Target, a DUF86 domain-containing protein from Micrococcales: MSEDRSSPSEVVEALRRALAQCQHITGVGQSRFMSEDLDGQVLRLAGERLIITVQAALDDLSMPFLDANADLPFHLVRGMRNRLAHGYDDIDPAIVWATLAGRLPDFIVEVTRRLEVQS

Starting design, a 73-residue minibinder: SELGPGEQAEDDQRKKDDIILLFEFEFGDEDGLFYLPGPPPMIATRAEVEAMTLAELQEIKANLVEAIEEANQ

Modelled complex:
């Protein structure tokens, strides 16, 4: 039985939720995210899961949309998700932090904006 | 500590690939150049980045984290 894809409006809602979560995580600051206590450990798990969740939403995008918006780095987000999903070797948590605090929020905003205009 | 030479080289390359993936996401743009933070700031092609040692890439990664923190304050 084939899987049903989320509609564009459902993808937008998932991306908005992920953006809010990303902003919440990065709002604690890099030092808190990297701390060795349980709070830091939980934040890093959440950050990794967030990247996976973003890719899951992107997996529901249509091929025409992806082709029309190939200037956006969809393949790099998939690359990061693949790294997080395949390793028993831990990725450097500084890389997870830099992704969440760097351009990932801007990427989410732009995909959301294009979805609302183009669909 | 139990990695053999081939396994250590593979592990080092994986760490480099992780950092390069981050650089592609944060710095990659239309002209295919990486505008890497300093000190000093540098402009590098992908081939030049791939030729860097793991230690060099880790230092640039640390500079990137610092730059992100400054931008977010």
């Amino acid at each position: 039985m084939s899987e049903d894809r989320s509609s564009p409006s459902e993808v937008v809602e998932a991306l908005r939720r992920a953006l809010a979560q990303c902003q919440h995580i990065t709002g604690v600051g890099q030092s808190r995210f990297m701390s060795e206590d349980l709070d830091g450990q939980v934040l890093r798990l959440a950050g990794e899961r967030l990247i996976i969740t973003v890719q899951a939403a992107l997996d529901d995008l249509s091929m025409p949309f992806l082709d029309a918006n190939a200037d956006l780095p969809f393949h790099l987000v998939r690359g990061m998700r693949n790294r997080l999903a395949h390793g028993y070797d831990d990725i450097d948590p500084a890389i997870v932090w830099a992704t969440l605090a760097g351009r990932l929020p801007d990427f989410i905003v732009e995909v959301t904006r294009r979805l609302e205009v183009q669909s | 500590s139990e990695l053999g030479p081939g396994e250590q080289a593979e592990d080092d390359q994986r760490k480099k690939d992780d950092i390069i993936l981050l650089f592609e996401f944060e710095f990659g743009d239309e002209d295919g150049l990486f505008y890497l933070p300093g000190p000093p700031p540098m402009i590098a092609t992908r081939a030049e980045v791939e030729a860097m040692t793991l230690a060099e890439l880790q230092e640039i990664k640390a500079n990137l984290v610092e730059a992100i923190e400054e931008a977010n304050q």

The site on the target is mostly helical. It combines nonpolar residues (L76, V77, M80, A94, I95, W97, A98, L104) with polar Q30, positive R83 and R103, and negative D89 and D92 in a loop. The binder meets it with helices 1 and 3.

The structures and binding effects here are a prediction model's presumably reasonable guesses, and none has been measured. Each candidate mutates the incumbent, the best design so far. Mutated positions always belong to the binder, and the residues they contact belong to the target.

## Candidate 1

L21 in helix 1 rests against the target's M80. In helix 3, L64 grazes A98, while E69 contacts Q30 and W97 and hydrogen-bonds to the latter. What do L21P, L64V and E69D do together?

Result: The candidate underperforms by a wide margin in silico. P21 only brushes R83, V64 has no lasting contact, and D69 keeps Q30 and the hydrogen bond. The binder's F25 also loses T99. Proline disrupts helices and is a natural suspect, but the three effects cannot be separated.

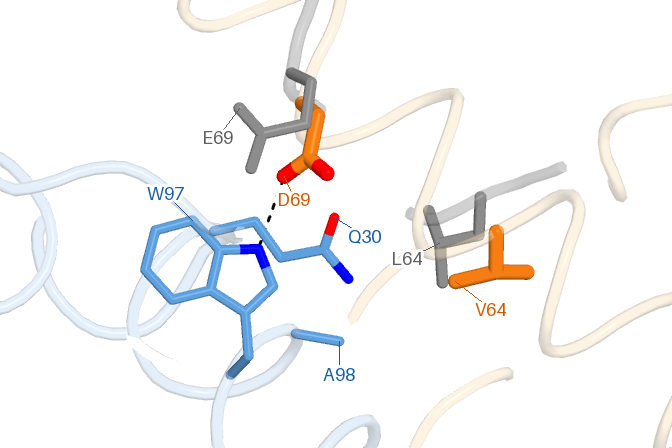
E69D and L64V near the target's Q30, W97 and A98, with old side chains gray, new ones orange and target residues blue. Here and below, any dashes link polar atoms that lie close in one sampled model; the text counts only contacts that most of the models share.

## Candidate 2

D31 lies in a binder loop and makes no consistent contact with the target. How does D31N, which removes its charge, fare?

Result: A weaker binder is expected. N31 is equally detached, and the binder's K61 loses its packing on I95. The contacts offer no clear explanation.

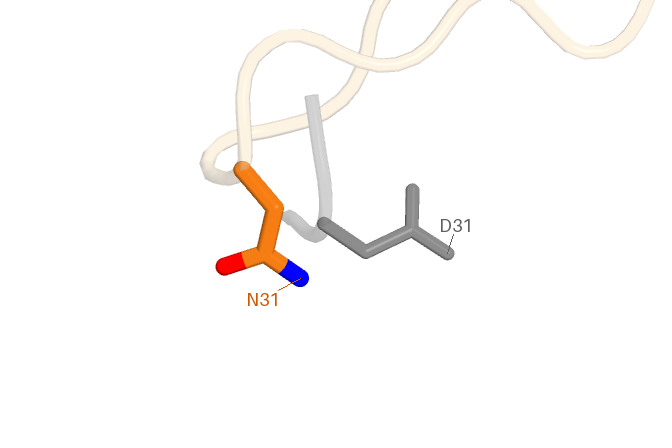
D31N, with no target residue near enough to draw.

## Candidate 3

L64 in helix 3 just reaches the target's A98. What follows from L64R?

Result: It underperforms badly in silico, and the model cannot place the binder with confidence. A long, charged arginine may be hard to accommodate beside this largely nonpolar surface, or it may disturb the binder's own fold.

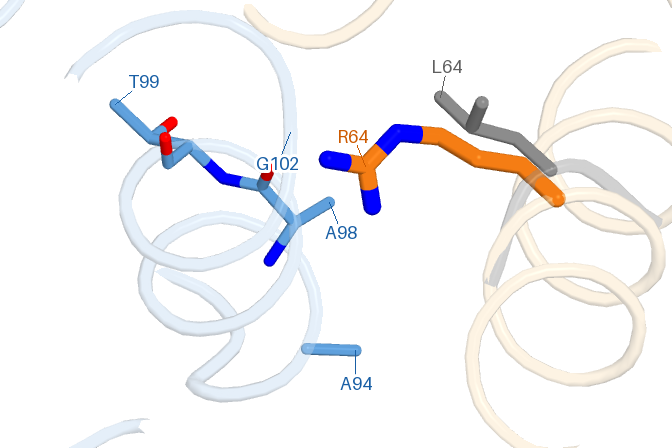
L64R overlaid on the earlier design's pose, near the target's A94, A98, T99 and G102.

## Candidate 4

K61 in helix 3 forms a salt bridge with the target's D92 and lies against I95. How does K61N compare?

Result: This is expected to be a weaker binder. N61 only skims D92, A94, I95 and A98. In helix 1, F25 gains M80, but R14 loses D89 and D18 loses I91. Short, polar asparagine probably gives up lysine's charge pairing and nonpolar packing without replacing either.

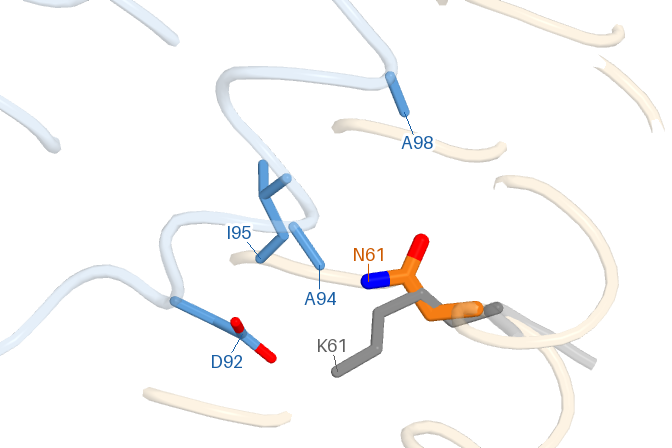
K61N beside the target's D92, A94, I95 and A98.

## Candidate 5

E69 in helix 3 touches the target's Q30 and accepts a hydrogen bond from W97. What happens with an aromatic ring there, in E69F?

Result: The candidate underperforms in silico. F69 makes slight contact with Q30 and none with W97. Phenylalanine has no side-chain oxygen to accept the bond, and its ring apparently finds no packing to compensate.

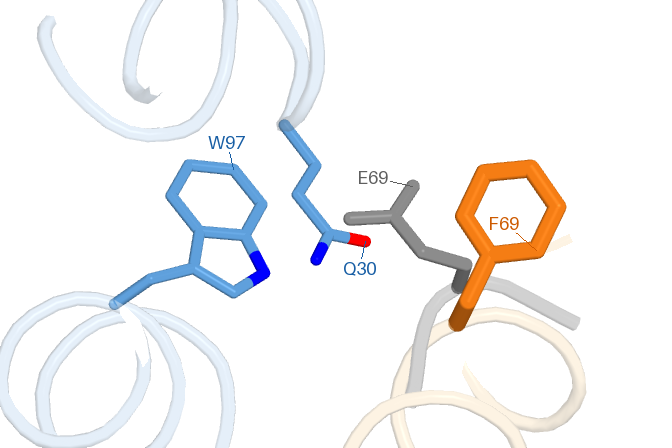
E69F with the target's Q30 and W97.

## Candidate 6

E26 in helix 1 sits against the target's G102 and R103, with hydrogen bonds to R103 that involve both backbones. What does the charge reversal E26K do?

Result: A much weaker binder is expected, and no reliable pose emerges. Lysine probably cannot accept a hydrogen bond from the target's backbone as glutamate does, and it would bring a positive charge close to R103.

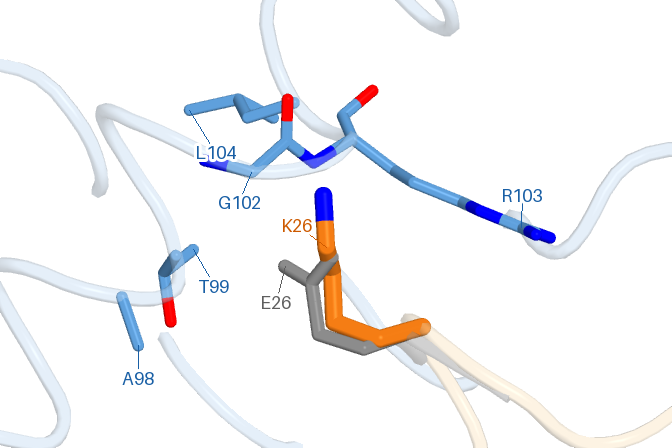
E26K overlaid on the earlier design's pose, near the target's A98, T99, G102, R103 and L104.

## Candidate 7

L21 in helix 1 leans on the target's M80. How does the longer, more flexible side chain of L21M fare?

Result: It outperforms in silico and becomes the incumbent. M21 keeps M80 and reaches R83, although the binder's R14, F25 and K61 lose packing on D89, L76 and I95, respectively. Methionine preserves the nonpolar character of the position, and its reach may help in this particular sequence.

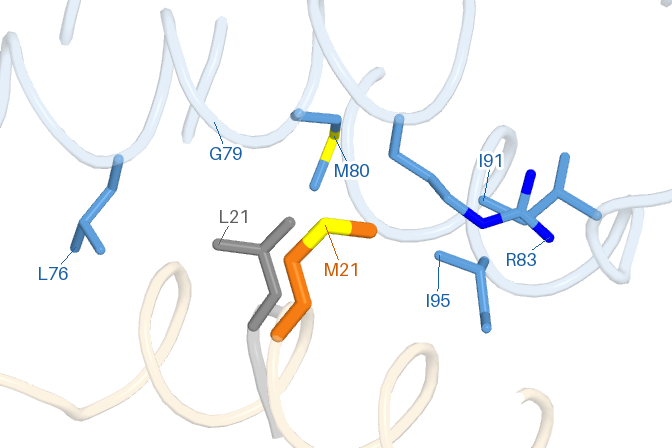
L21M among the target's L76, G79, M80, R83, I91 and I95.

## Candidate 8

In the incumbent's helix 1, R14 has no stable contact and L22 covers the target's I95 and A98. N72 in helix 3 hydrogen-bonds to the backbone of A101. What comes of R14M, L22A and N72L?

Result: The combination is expected to be a far weaker binder. M14 stays unengaged, A22 keeps only I95, and L72 trades the hydrogen bond for packing on W97. The binder's E69 loses its bond to W97, while F25, L64 and V65 gain contacts. Reduced nonpolar coverage and lost hydrogen bonds could both contribute, but no single mutation can be blamed.

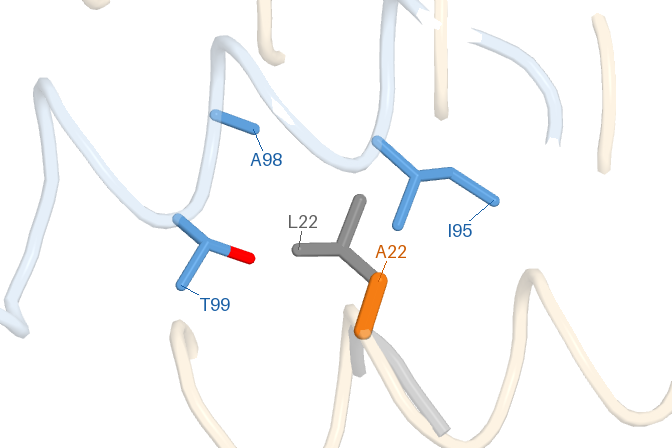
L22A facing the target's I95, A98 and T99.

## Candidate 9

D11 in helix 1 has no persistent contact in the incumbent. What is the effect of lengthening it with D11E?

Result: The two designs perform about equally in silico, so the incumbent stays. E11 makes no steady contact either, though the binder's V65 picks up Q30. Keeping the same charge at the edge of the site probably changes little.

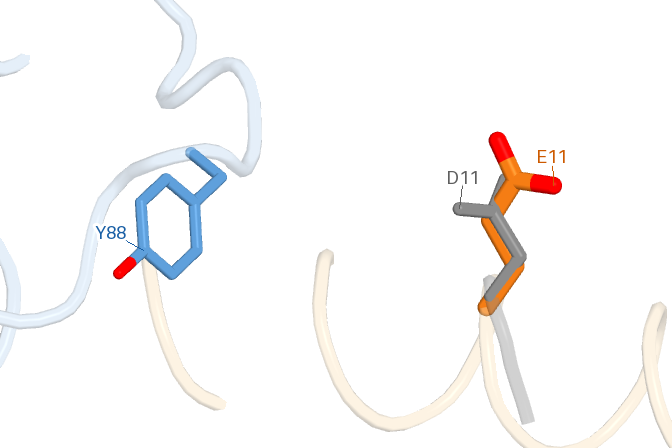
D11E near the target's Y88.

## Candidate 10

L22 covers the target's I95 and A98, K61 pairs with D92, and E69 engages Q30 and W97. How do L22Q, K61Y and E69R fare together?

Result: A much weaker binder is expected, with no trustworthy placement on the target. The mutations put a polar group on a nonpolar patch, remove a salt bridge and replace a hydrogen-bond acceptor with a donor. Their individual costs are unknown.

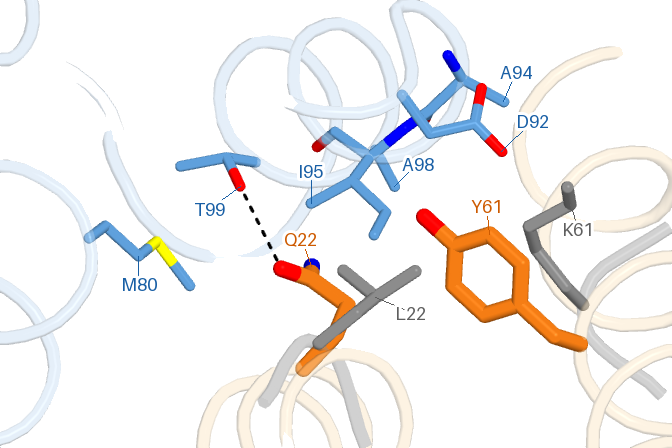
K61Y and L22Q near the target's M80, D92, A94, I95, A98 and T99.

## Candidate 11

The incumbent's K61 contacts the target only through its salt bridge with D92. What does the nonpolar substitution K61L do?

Result: The candidate outperforms in silico and is the new incumbent. L61 settles against A94 and I95. The binder's F25 gains P73 and L76, and V65 gains Q30, while E69 loses its hydrogen bond to W97. Covering nonpolar surface seems to be worth more here than the salt bridge, which would also explain why asparagine, offering neither, fell short.

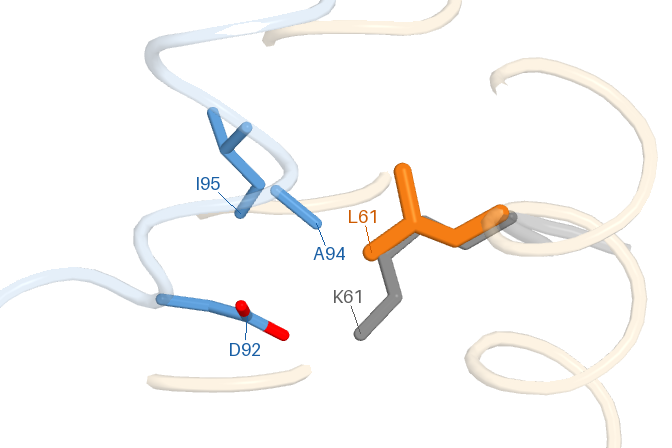
K61L beside the target's D92, A94 and I95.

## Candidate 12

In helix 1, L22 lies on the target's I95 and A98, and E26 contacts G102 and hydrogen-bonds to R103. Between them, F25 nestles among P73, L76, V77, T99, R103 and L104. What follows from L22V, F25M and E26V?

Result: This candidate underperforms severely in silico, and its pose is too uncertain to read contacts from. Losing the ring and the carboxylate may each matter, as may adding two valines, which suit helices poorly.

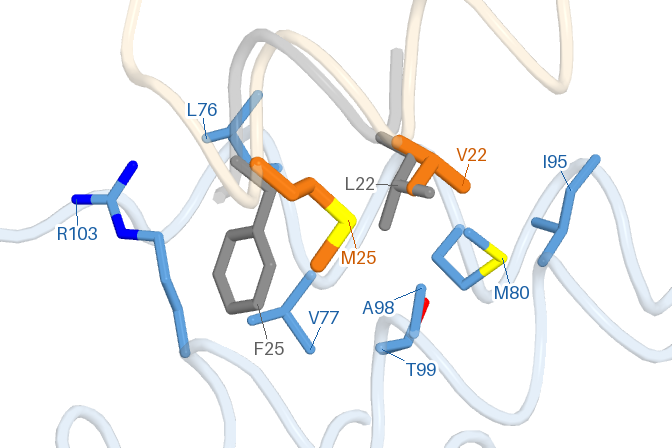
F25M and L22V near the target's L76, V77, M80, I95, A98, T99 and R103.

## Candidate 13

M21 now rests on the target's G79 and M80, while D17 and F27, also in helix 1, have no regular contact. How does the set D17N, M21L and F27L compare?

Result: It is expected to be a stronger binder, and all three mutations carry forward. L21 keeps G79 and M80 and adds L76, while N17 and L27 remain out of contact. The gain could come from that packing or from indirect effects on the binder's charge and fold, so this candidate alone cannot assign credit.

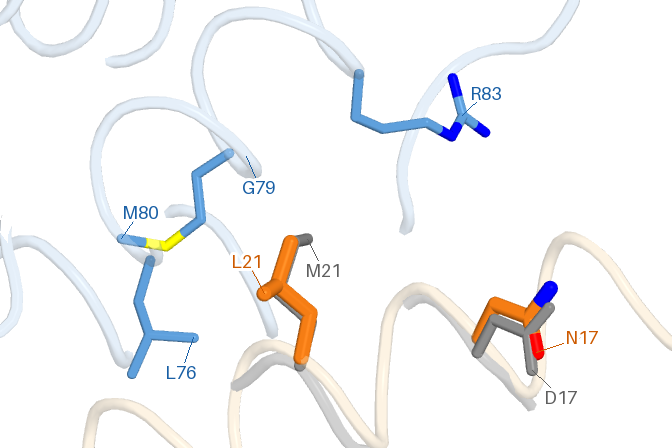
M21L and D17N near the target's L76, G79, M80 and R83.

## Candidate 14

F25 in helix 1 is surrounded by the target's P73, L76, V77, M80, R103 and L104. What happens with F25A?

Result: The mutant underperforms in silico. A25 touches only L76, which the binder's L21 no longer reaches. A methyl group probably leaves empty much of the nonpolar pocket that the ring filled.

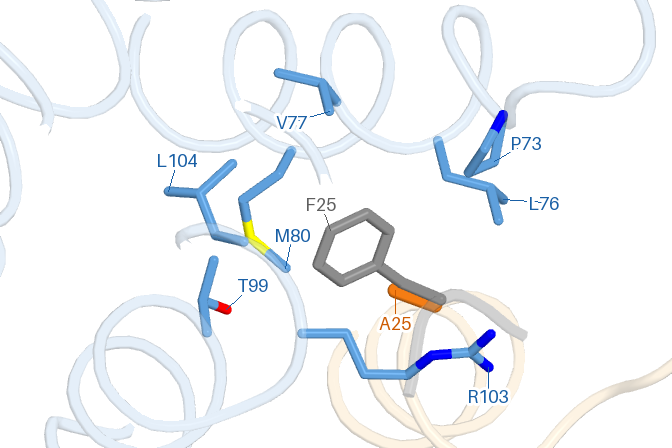
F25A amid the target's P73, L76, V77, M80, T99, R103 and L104.

## Candidate 15

In the current incumbent, E69 contacts the target's Q30 and W97 and again hydrogen-bonds to W97. How does the smaller, neutral threonine of E69T do?

Result: Predicted binding is essentially unchanged, and E69 stays. T69 keeps Q30 and the hydrogen bond, while contact with A94 passes from the binder's L61 to V65. Set beside E69F, this suggests that a polar oxygen matters more here than a negative charge.

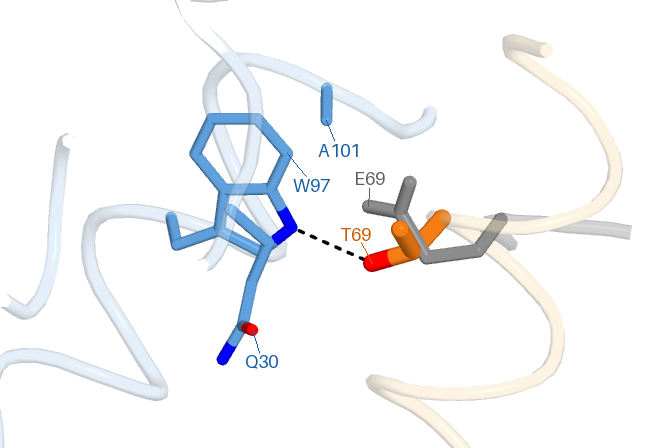
E69T with the target's Q30, W97 and A101.

## Candidate 16

L21 lies against the target's L76, G79 and M80. What does L21M do now that the binder carries N17, L27 and L61?

Result: It roughly ties with the incumbent in silico, so leucine remains. M21 contacts M80 and R83, and the binder's F25 loses L76. Methionine's earlier advantage apparently depends on the surrounding sequence. The tie also suggests that candidate 13 owes its gain to D17N, F27L or both, though their contacts do not show why.

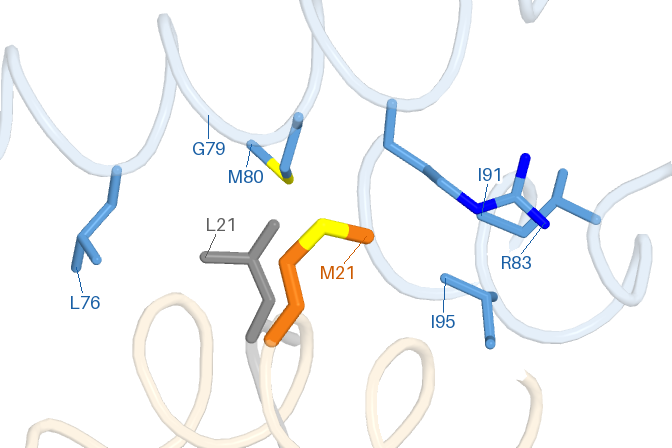
L21M among the target's L76, G79, M80, R83, I91 and I95.

## Candidate 17

I19 in helix 1 makes only glancing contact with the target's I95. What is the effect of I19M?

Result: The candidate is expected to bind about as well as the incumbent, which is retained. M19 packs more fully on I95, but the binder's L22 and L61 already cover that residue, so the extra contact may add little.

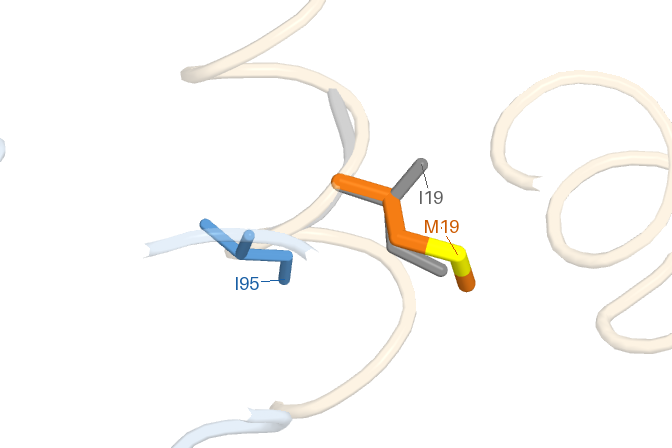
I19M next to the target's I95.

## What the target wants

The best design overall is candidate 13, which differs from the start by D17N, F27L and K61L. It far outperforms the starting design in silico, and its interface is predicted with confidence.

Final sequence: SELGPGEQAEDDQRKKNDIILLFEFELGDEDGLFYLPGPPPMIATRAEVEAMTLAELQEILANLVEAIEEANQ

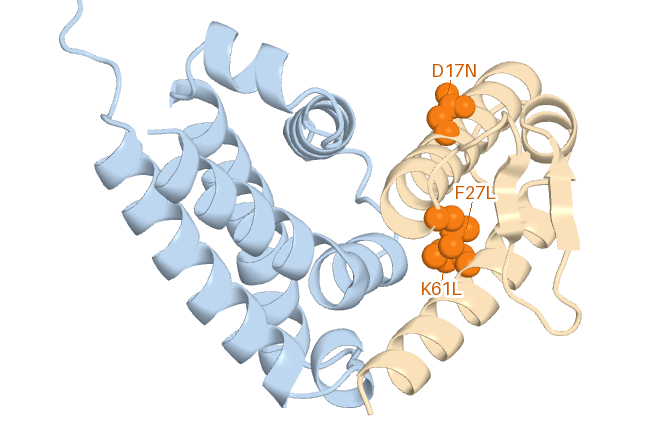
The whole final complex, with the target pale blue, the binder pale orange and the side chains that differ from the start as orange spheres.

The predictions favor a nonpolar center. Binder position 25 wants a large side chain such as phenylalanine in the pocket around the target's L76, V77 and L104. Position 21 takes leucine or methionine against M80, and position 61 does best with leucine against A94 and I95. The binder's L22 and I68 cover the surface around A98, although L22 is only varied alongside other mutations and I68 is never varied.

Around that center, the predictions favor polar partners: glutamate at binder position 26 for the target's R103, and an oxygen-bearing side chain such as glutamate or threonine at 69 for W97. The final model also pairs the binder's D18 with R83, R14 with D89, and N72 with the backbone of A101, though none of these is tested alone.

The predictions argue most strongly against lysine at binder position 26 and arginine at 64, and also against alanine at 25, asparagine at 61 and phenylalanine at 69. Proline within helix 1 is suspect as well. Positions away from the target deserve care too, since the predictions favor keeping D31 and adopting the N17 and L27 pair, although none of them makes steady contact.